# Designing a minibinder against a stress-response A/B barrel protein

The surface this binder covers combines a helical stretch, neighboring strands and connecting loops of the target, a stress-response A/B barrel domain-containing protein. The binder is a 90-residue miniprotein. However believable they seem, all structures and binding effects here are computed, not measured.

Target sequence: MHVHCVLVKLHDHTKIDVCRDLMKSMHGRIDDMIDLRVDVNNLDGGYSCDLSLTTTWPDLAAYQRYTTDPVHLEVRAHVLELMADAMTVDYFLDPLDAPAGER

Starting binder: GPSREDAIDELVRVLARVLREGGDDDAAREVAEIVREGREQGLSDQQIVARLARFLADRNSPASRAALRELYQMVASDDFSDDVKFLWAI

The two are predicted to dock like this:
């Protein structure tokens, strides 16, 4: 599996729920997406971001198709105005190391 | 050598060309207007790019989808600053 993880800072922290809902709106609308998580930061720190977006894919090719998927590009266009900064990490995940069940 | 043209100005020319070639002259005029109005309002390059992307995504025609793909490709290029390039993170 391929994982794309994004840490996001927003210009305006009062928009965290709006941003989360925009990102979550992709759920069930993108082919081959195994999982989508949007999680909100709960600790204040000098290096903290506001939220994370984590998407899981069967392979790199599925992730690459996502990068040009019209649903993704539409959602990205609405999120861009909210973002002040972002960092990413991409990695392969062995299915045997994935959590069992829904946790 | 001579000063490089503003990356936003080149982006607008390319988007307008893609839109006109796709038969959408109204959208081609609107992308230029979005940049003009954004500059009058003092918006940053990031804010202007975000407005262009939203306009093209909301229009959702074949021409505007082609323009949106071109926008994302150009913003990722070496002609744009790293501050705008983080928009690819998502």
């Amino acid at each position: 599996m391929h994982v794309h993880c994004v840490l996001v800072k927003l210009h305006d922290h009062t928009k965290i729920d709006v941003c989360r809902d925009l990102m979550k709106s992709m759920h069930g609308r993108i082919d081959d997406m195994i999982d989508l998580r949007v999680d909100v930061n709960n600790l204040d720190g000098g290096y903290s971001c506001d939220l994370s977006l984590t998407t899981t894919w069967p392979d790199l090719a599925a992730y690459q198709r996502y990068t040009t998927d019209p649903v993704h590009l539409e959602v990205r266009a609405h999120v861009l105005e909210l973002m002040a900064d972002a960092m990413t990490v991409d990695y392969f995940l062995d299915p045997l190391d994935a959590p069992a069940g829904e946790r | 050598g001579p000063s490089r043209e503003d990356a936003i100005d080149e982006l607008v020319r390319v988007l307008a060309r893609v839109l006109r070639e796709g038969g959408d002259d109204d959208a081609a005029r609107e992308v230029a207007e979005i940049v003009r109005e954004g500059r009058e309002q003092g918006l940053s390059d990031q804010q202007i790019v975000a407005r262009l992307a939203r306009f093209l995504a909301d229009r959702n025609s074949p021409a505007s989808r082609a323009a949106l793909r071109e926008l994302y490709q150009m913003v990722a290029s070496d002609d744009f600053s790293d501050d705008v390039k983080f928009l690819w993170a998502i």

Each round makes replacements in the working design, the best so far, and is compared with it. The starting binder has no reliable placement on the target, so its contacts are unknown.

## Round 1

Q: What does D58Q, which removes a negative charge from binder helix 3, do?

A: Predicted binding is reduced. The binder remains unplaced, so no contact explains the loss.

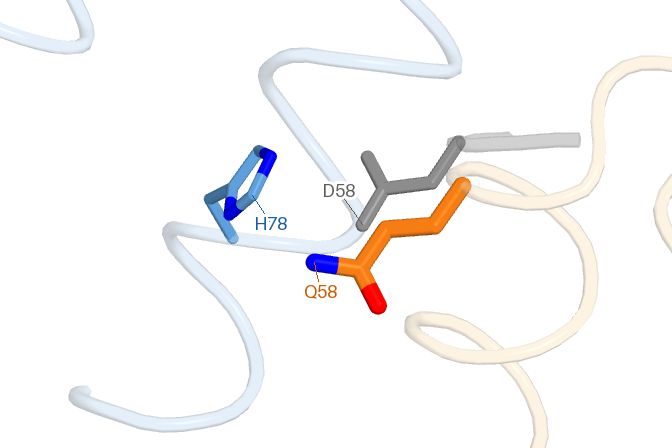
D58Q near target His78, with the old side chain gray, the new one orange and target residues blue. Throughout, dashed lines are the polar contacts of just the one model drawn; the text goes by what most predictions agree on, which may be fewer bonds.

## Round 2

Q: How do R54K in helix 3, L87E in helix 5 and I90Y at the binder's tip fare together?

A: The set is predicted to be harmful. No dependable pose emerges, and the effects cannot be separated.

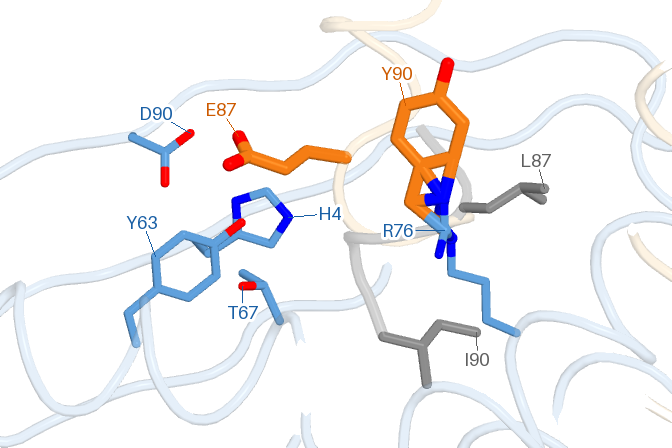
I90Y and L87E with target His4, Tyr63, Thr67, Arg76 and Asp90, the old binder laid onto the new pose.

## Round 3

Q: What follows from R51N and A57F in helix 3, plus a polar tip from I90Q?

A: The modelled interaction gets weaker. With placement still uncertain, the cause is unclear.

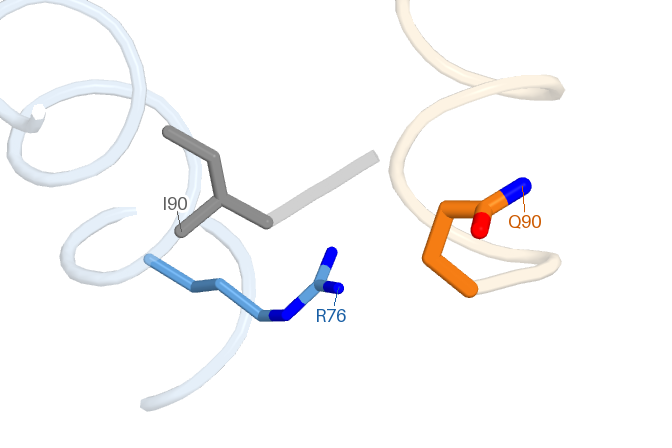
I90Q with target Arg76, the old binder laid onto the new pose.

## Round 4

Q: A53V, Y72F and L87I alter binder helices 3, 4 and 5. What is their joint effect?

A: They are predicted to be damaging. Each is chemically modest, and there is no trustworthy interface to explain the result.

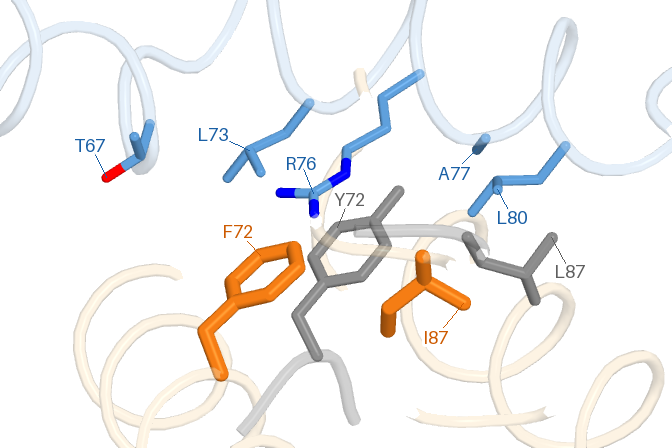
Y72F and L87I with target Thr67, Leu73, Arg76, Ala77 and Leu80.

## Round 5

Q: What happens when I90G removes the binder's last side chain?

A: Predicted binding is reduced. The pose remains unresolved, though the loss hints that this hydrophobic group is useful.

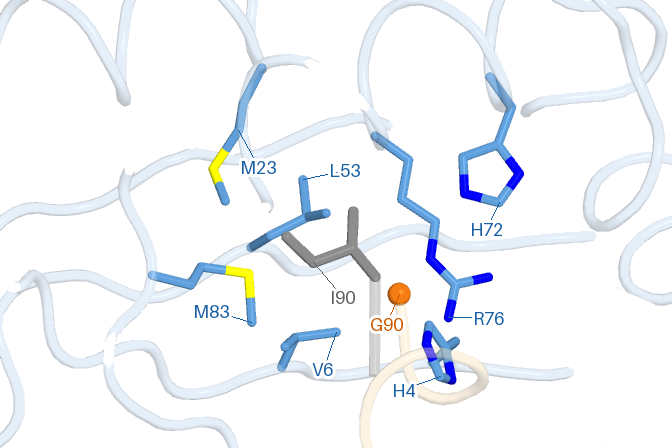
I90G with target residues including Val6, Met23, Leu53 and Met83.

## Round 6

Q: How does L87F, an aromatic replacement in helix 5, fare?

A: It is predicted to be harmful. No convincing pose appears to show why.

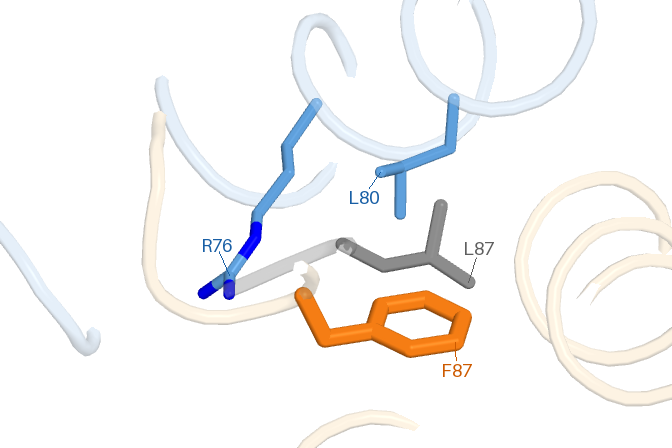
L87F with target Arg76 and Leu80.

## Round 7

Q: What does W88L, exchanging a large ring for a smaller aliphatic group in helix 5, do?

A: Predicted binding is greatly improved, and this becomes the working design. The binder now has a defined pose, with its Leu88 backbone hydrogen-bonding to target Arg76. That bond needs no particular side chain, so the likelier explanation is that tryptophan's bulk obstructed docking.

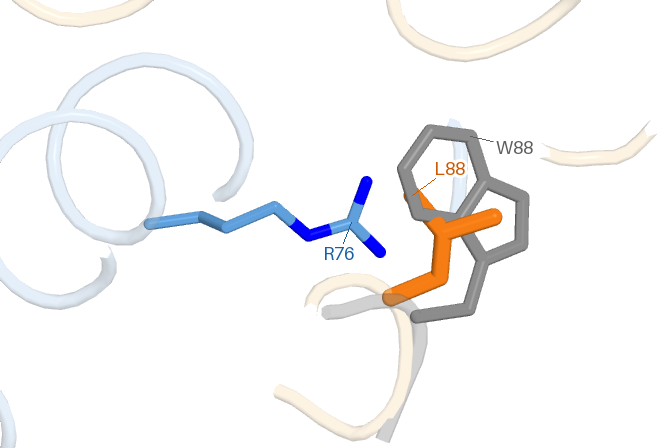
W88L with target Arg76.

## Round 8

Q: Binder Tyr72 rests against target Leu73 and Arg76 and hydrogen-bonds to the backbone of Leu73 and Ala77. What does Y72H do?

A: The modelled interaction gets much weaker. The histidine contacts target Thr67 and Thr68 and hydrogen-bonds to Arg76. Binder Arg54, Leu68 and Ile90 gain contacts, but Ala50 leaves target Glu81. The binder may shift unfavorably in this setting, although the contacts do not explain so large a loss.

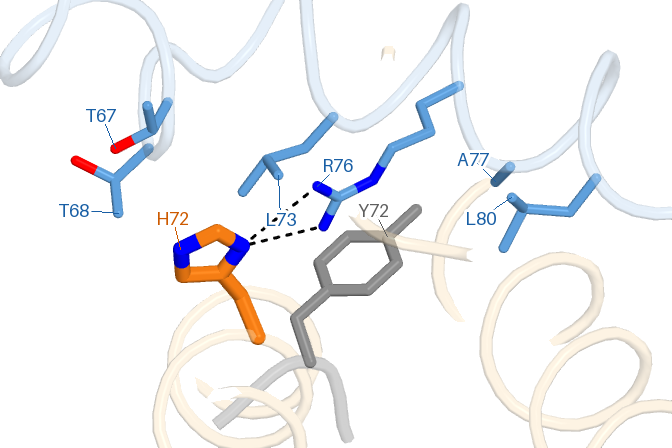
Y72H with target Thr67, Thr68, Leu73, Arg76, Ala77 and Leu80.

## Round 9

Q: What if Y72F removes only the hydroxyl with which that tyrosine bonds to the target backbone?

A: Predicted binding is essentially unchanged, and tyrosine stays. Phenylalanine lies against target Leu73, Arg76 and Leu80, while binder Leu68 reaches Leu73 and the Ile90 backbone bonds to Arg76. The hydroxyl seems dispensable, perhaps because these contacts compensate.

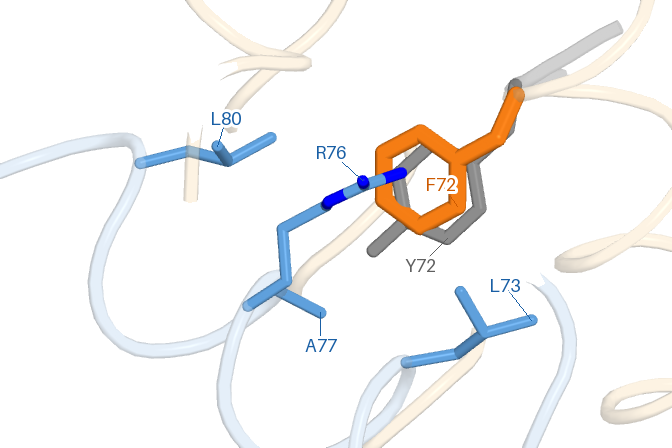
Y72F with target Leu73, Arg76, Ala77 and Leu80.

## Round 10

Q: Binder Ala50 touches target Leu80 and Glu81, and Tyr72 lies against Leu73 and Arg76. Binder Ile90 nestles among target Val6, Met23, Leu53, Arg76, Val79 and Met83. What do A50V, Y72N and I90V do?

A: They are predicted to be highly damaging, and the pose becomes unreliable. Crowding at 50, a lost ring at 72 or an underfilled pocket at 90 could each contribute.

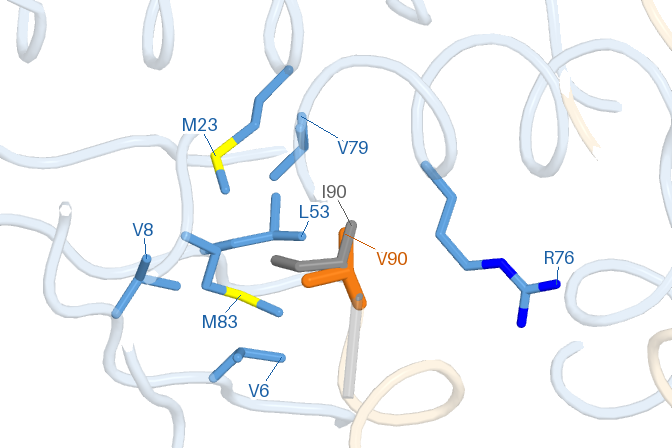
I90V with target residues including Val6, Val8, Met23, Leu53 and Val79.

## Round 11

Q: Binder Ala57 grazes target Glu74, Ala77 and His78, while Tyr72 and the Leu88 backbone both meet Arg76. How do A57V, Y72L and L88I fare?

A: Predicted binding is sharply reduced, leaving no credible placement. Valine and isoleucine branch near the backbone and may strain their helices, but the lost ring could also matter.

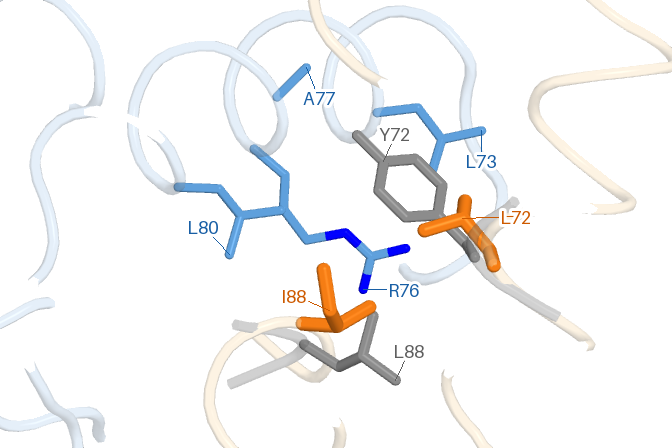
Y72L and L88I with target Leu73, Arg76, Ala77 and Leu80.

## Round 12

Q: Binder Phe86 covers target Met83, Ala84, Asp85 and Ala86. What comes of F86M?

A: It is predicted to be tolerated, with no clear gain, so phenylalanine stays. Methionine touches only Met83 and Asp85, suggesting that a flexible hydrophobic group suffices here.

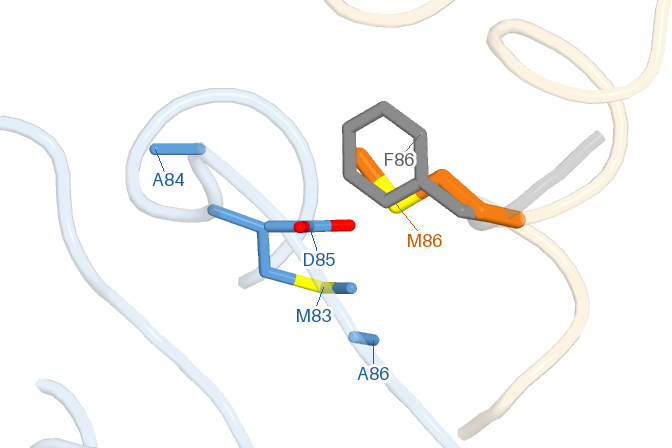
F86M with target Met83, Ala84, Asp85 and Ala86.

## Round 13

Q: Binder Leu87 leans on target Leu80. What does L87K do?

A: The modelled interaction gets far weaker. Lysine touches target Leu80, Met83 and Ala84 and bonds to the Ala84 backbone. Binder Gln46, Leu88 and Ile90 also gain contacts, while Phe86 loses target Met83. Placing a charge in this greasy patch probably costs more than the additions repay.

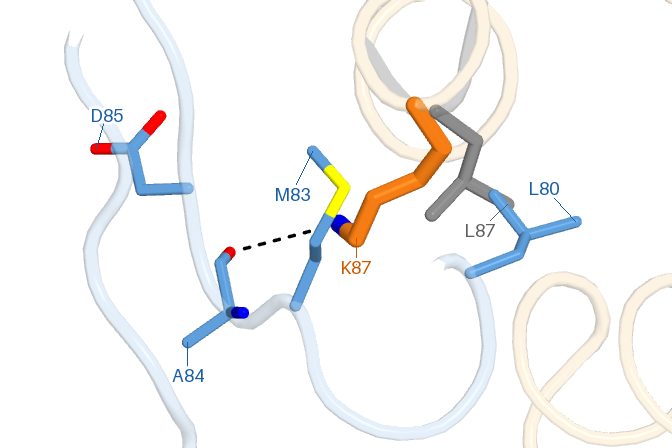
L87K with target Leu80, Met83, Ala84 and Asp85.

## Round 14

Q: Binder Arg54 touches target His78 and pairs with Glu81, Leu88 bonds to Arg76, and Ile90 fills its pocket. What follows from R54I, L88F and I90M?

A: The combination is predicted to be very harmful, and the pose is no longer dependable. The missing salt bridge, renewed bulk at 88 and reshaped tip are all possible causes.

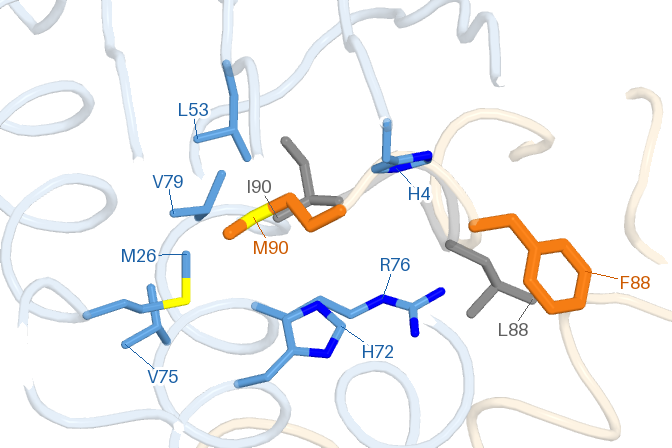
I90M and L88F with target residues including His4, Met26, Leu53, Arg76 and Val79.

## Round 15

Q: Binder Ile90 occupies that largely nonpolar pocket, its backbone bonded to target His72. What does I90S do?

A: Predicted binding is greatly reduced, and the binder loses its defined placement. Small, polar serine probably leaves the pocket empty, consistent with the earlier glycine result.

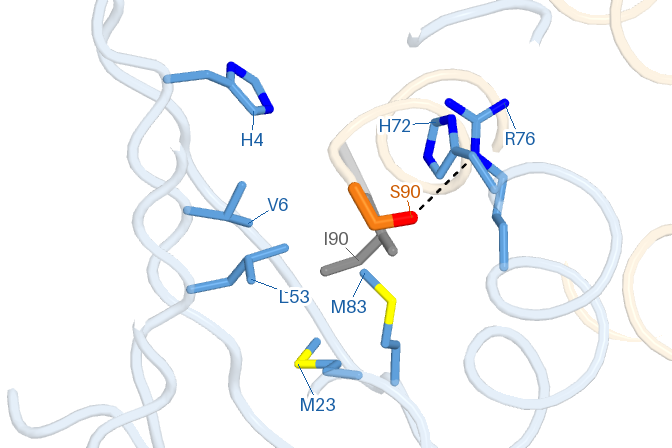
I90S with target residues including Val6, Met23, Leu53, His72 and Met83.

## Round 16

Q: Binder Arg51 and loop residue Asp79 make no lasting target contact, while Tyr72 engages target Leu73, Arg76 and Ala77. How do R51K, Y72H and D79R fare?

A: Together they are predicted to be advantageous, and all enter the working design. Binder Lys51 forms a salt bridge with target Glu81, while Arg79 stays clear of the interface. Binder His72 touches target Thr67, Thr68 and Leu73 and bonds to Arg76. Binder Leu68 reaches Leu73 and Arg69 bonds to Thr68, while Leu88 loses its Arg76 bond.

Because Y72H alone was predicted to be very damaging, its effect appears to depend on its companions. The new salt bridge may steady the pose, but its contribution is not isolated.

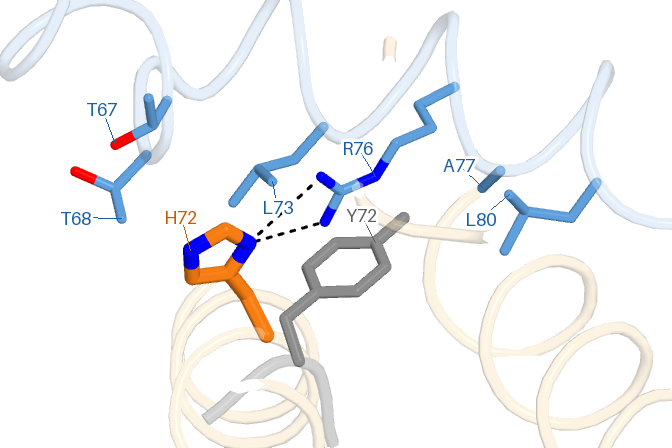
Y72H with target Thr67, Thr68, Leu73, Arg76, Ala77 and Leu80.

## Round 17

Q: Binder Arg69, in helix 4, touches target Thr68 and hydrogen-bonds to its side chain and backbone. What does R69L do?

A: The modelled interaction gets stronger, and the replacement is kept. Leucine sits against target Thr68 and Leu73, while binder His72 lets go of Thr68. Covering nonpolar Leu73 probably outweighs hydrogen bonds that water could also supply.

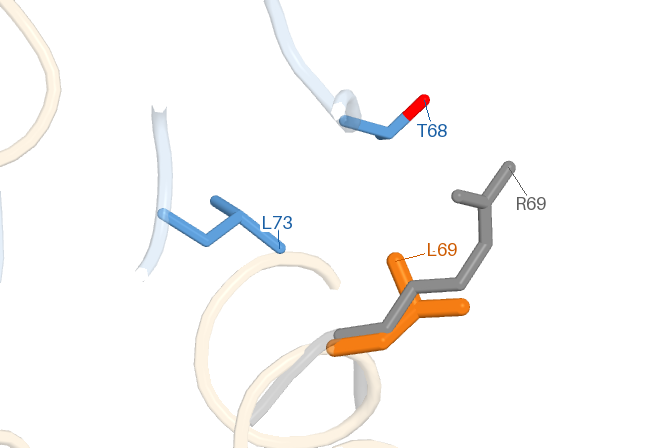
R69L with target Thr68 and Leu73.

## What this target wants

The best design carries R51K, R69L, Y72H, D79R and W88L. It has a confidently modelled interface, and predicted binding is greatly improved over the start.

Final binder: GPSREDAIDELVRVLARVLREGGDDDAAREVAEIVREGREQGLSDQQIVAKLARFLADRNSPASRAALLELHQMVASDRFSDDVKFLLAI

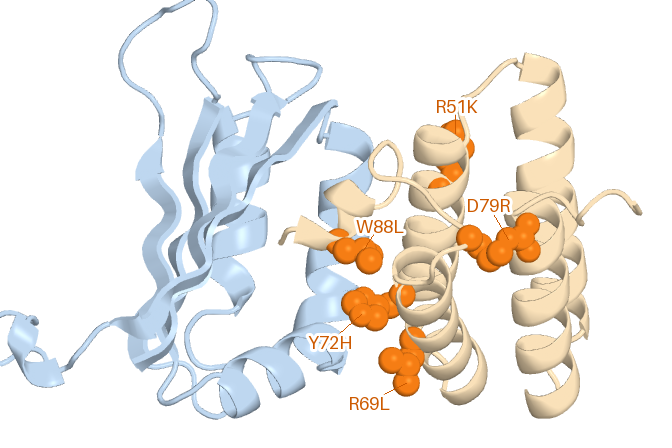
The final complex, with the target pale blue, the binder pale orange and side chains that differ from the start as orange spheres.

The predictions favor a hydrophobic anchor at the binder's tip: Ile90 fills the pocket around target Val6, Met23, Leu53, Val79 and Met83, while its backbone bonds to target Tyr66 and His72. Nearby, they favor binder Leu87 against target Leu80, phenylalanine or methionine at 86, and leucine over tryptophan at 88.

In helix 4, binder Leu68 and Leu69 cover target Leu73. Position 72 accepts tyrosine or phenylalanine, with histidine favored only alongside R51K and D79R. In helix 3, binder Lys51 and Arg54 offer positive charge to target Glu81, Asp58 bonds to His78, and small alanines at 50, 53 and 57 lie against the target helix, though most of these were never tested singly.

The predictions argue against a tiny or polar residue at 90, lysine or phenylalanine at 87, and glutamine at 58. They also caution against equating extra hydrogen bonds with a better fit.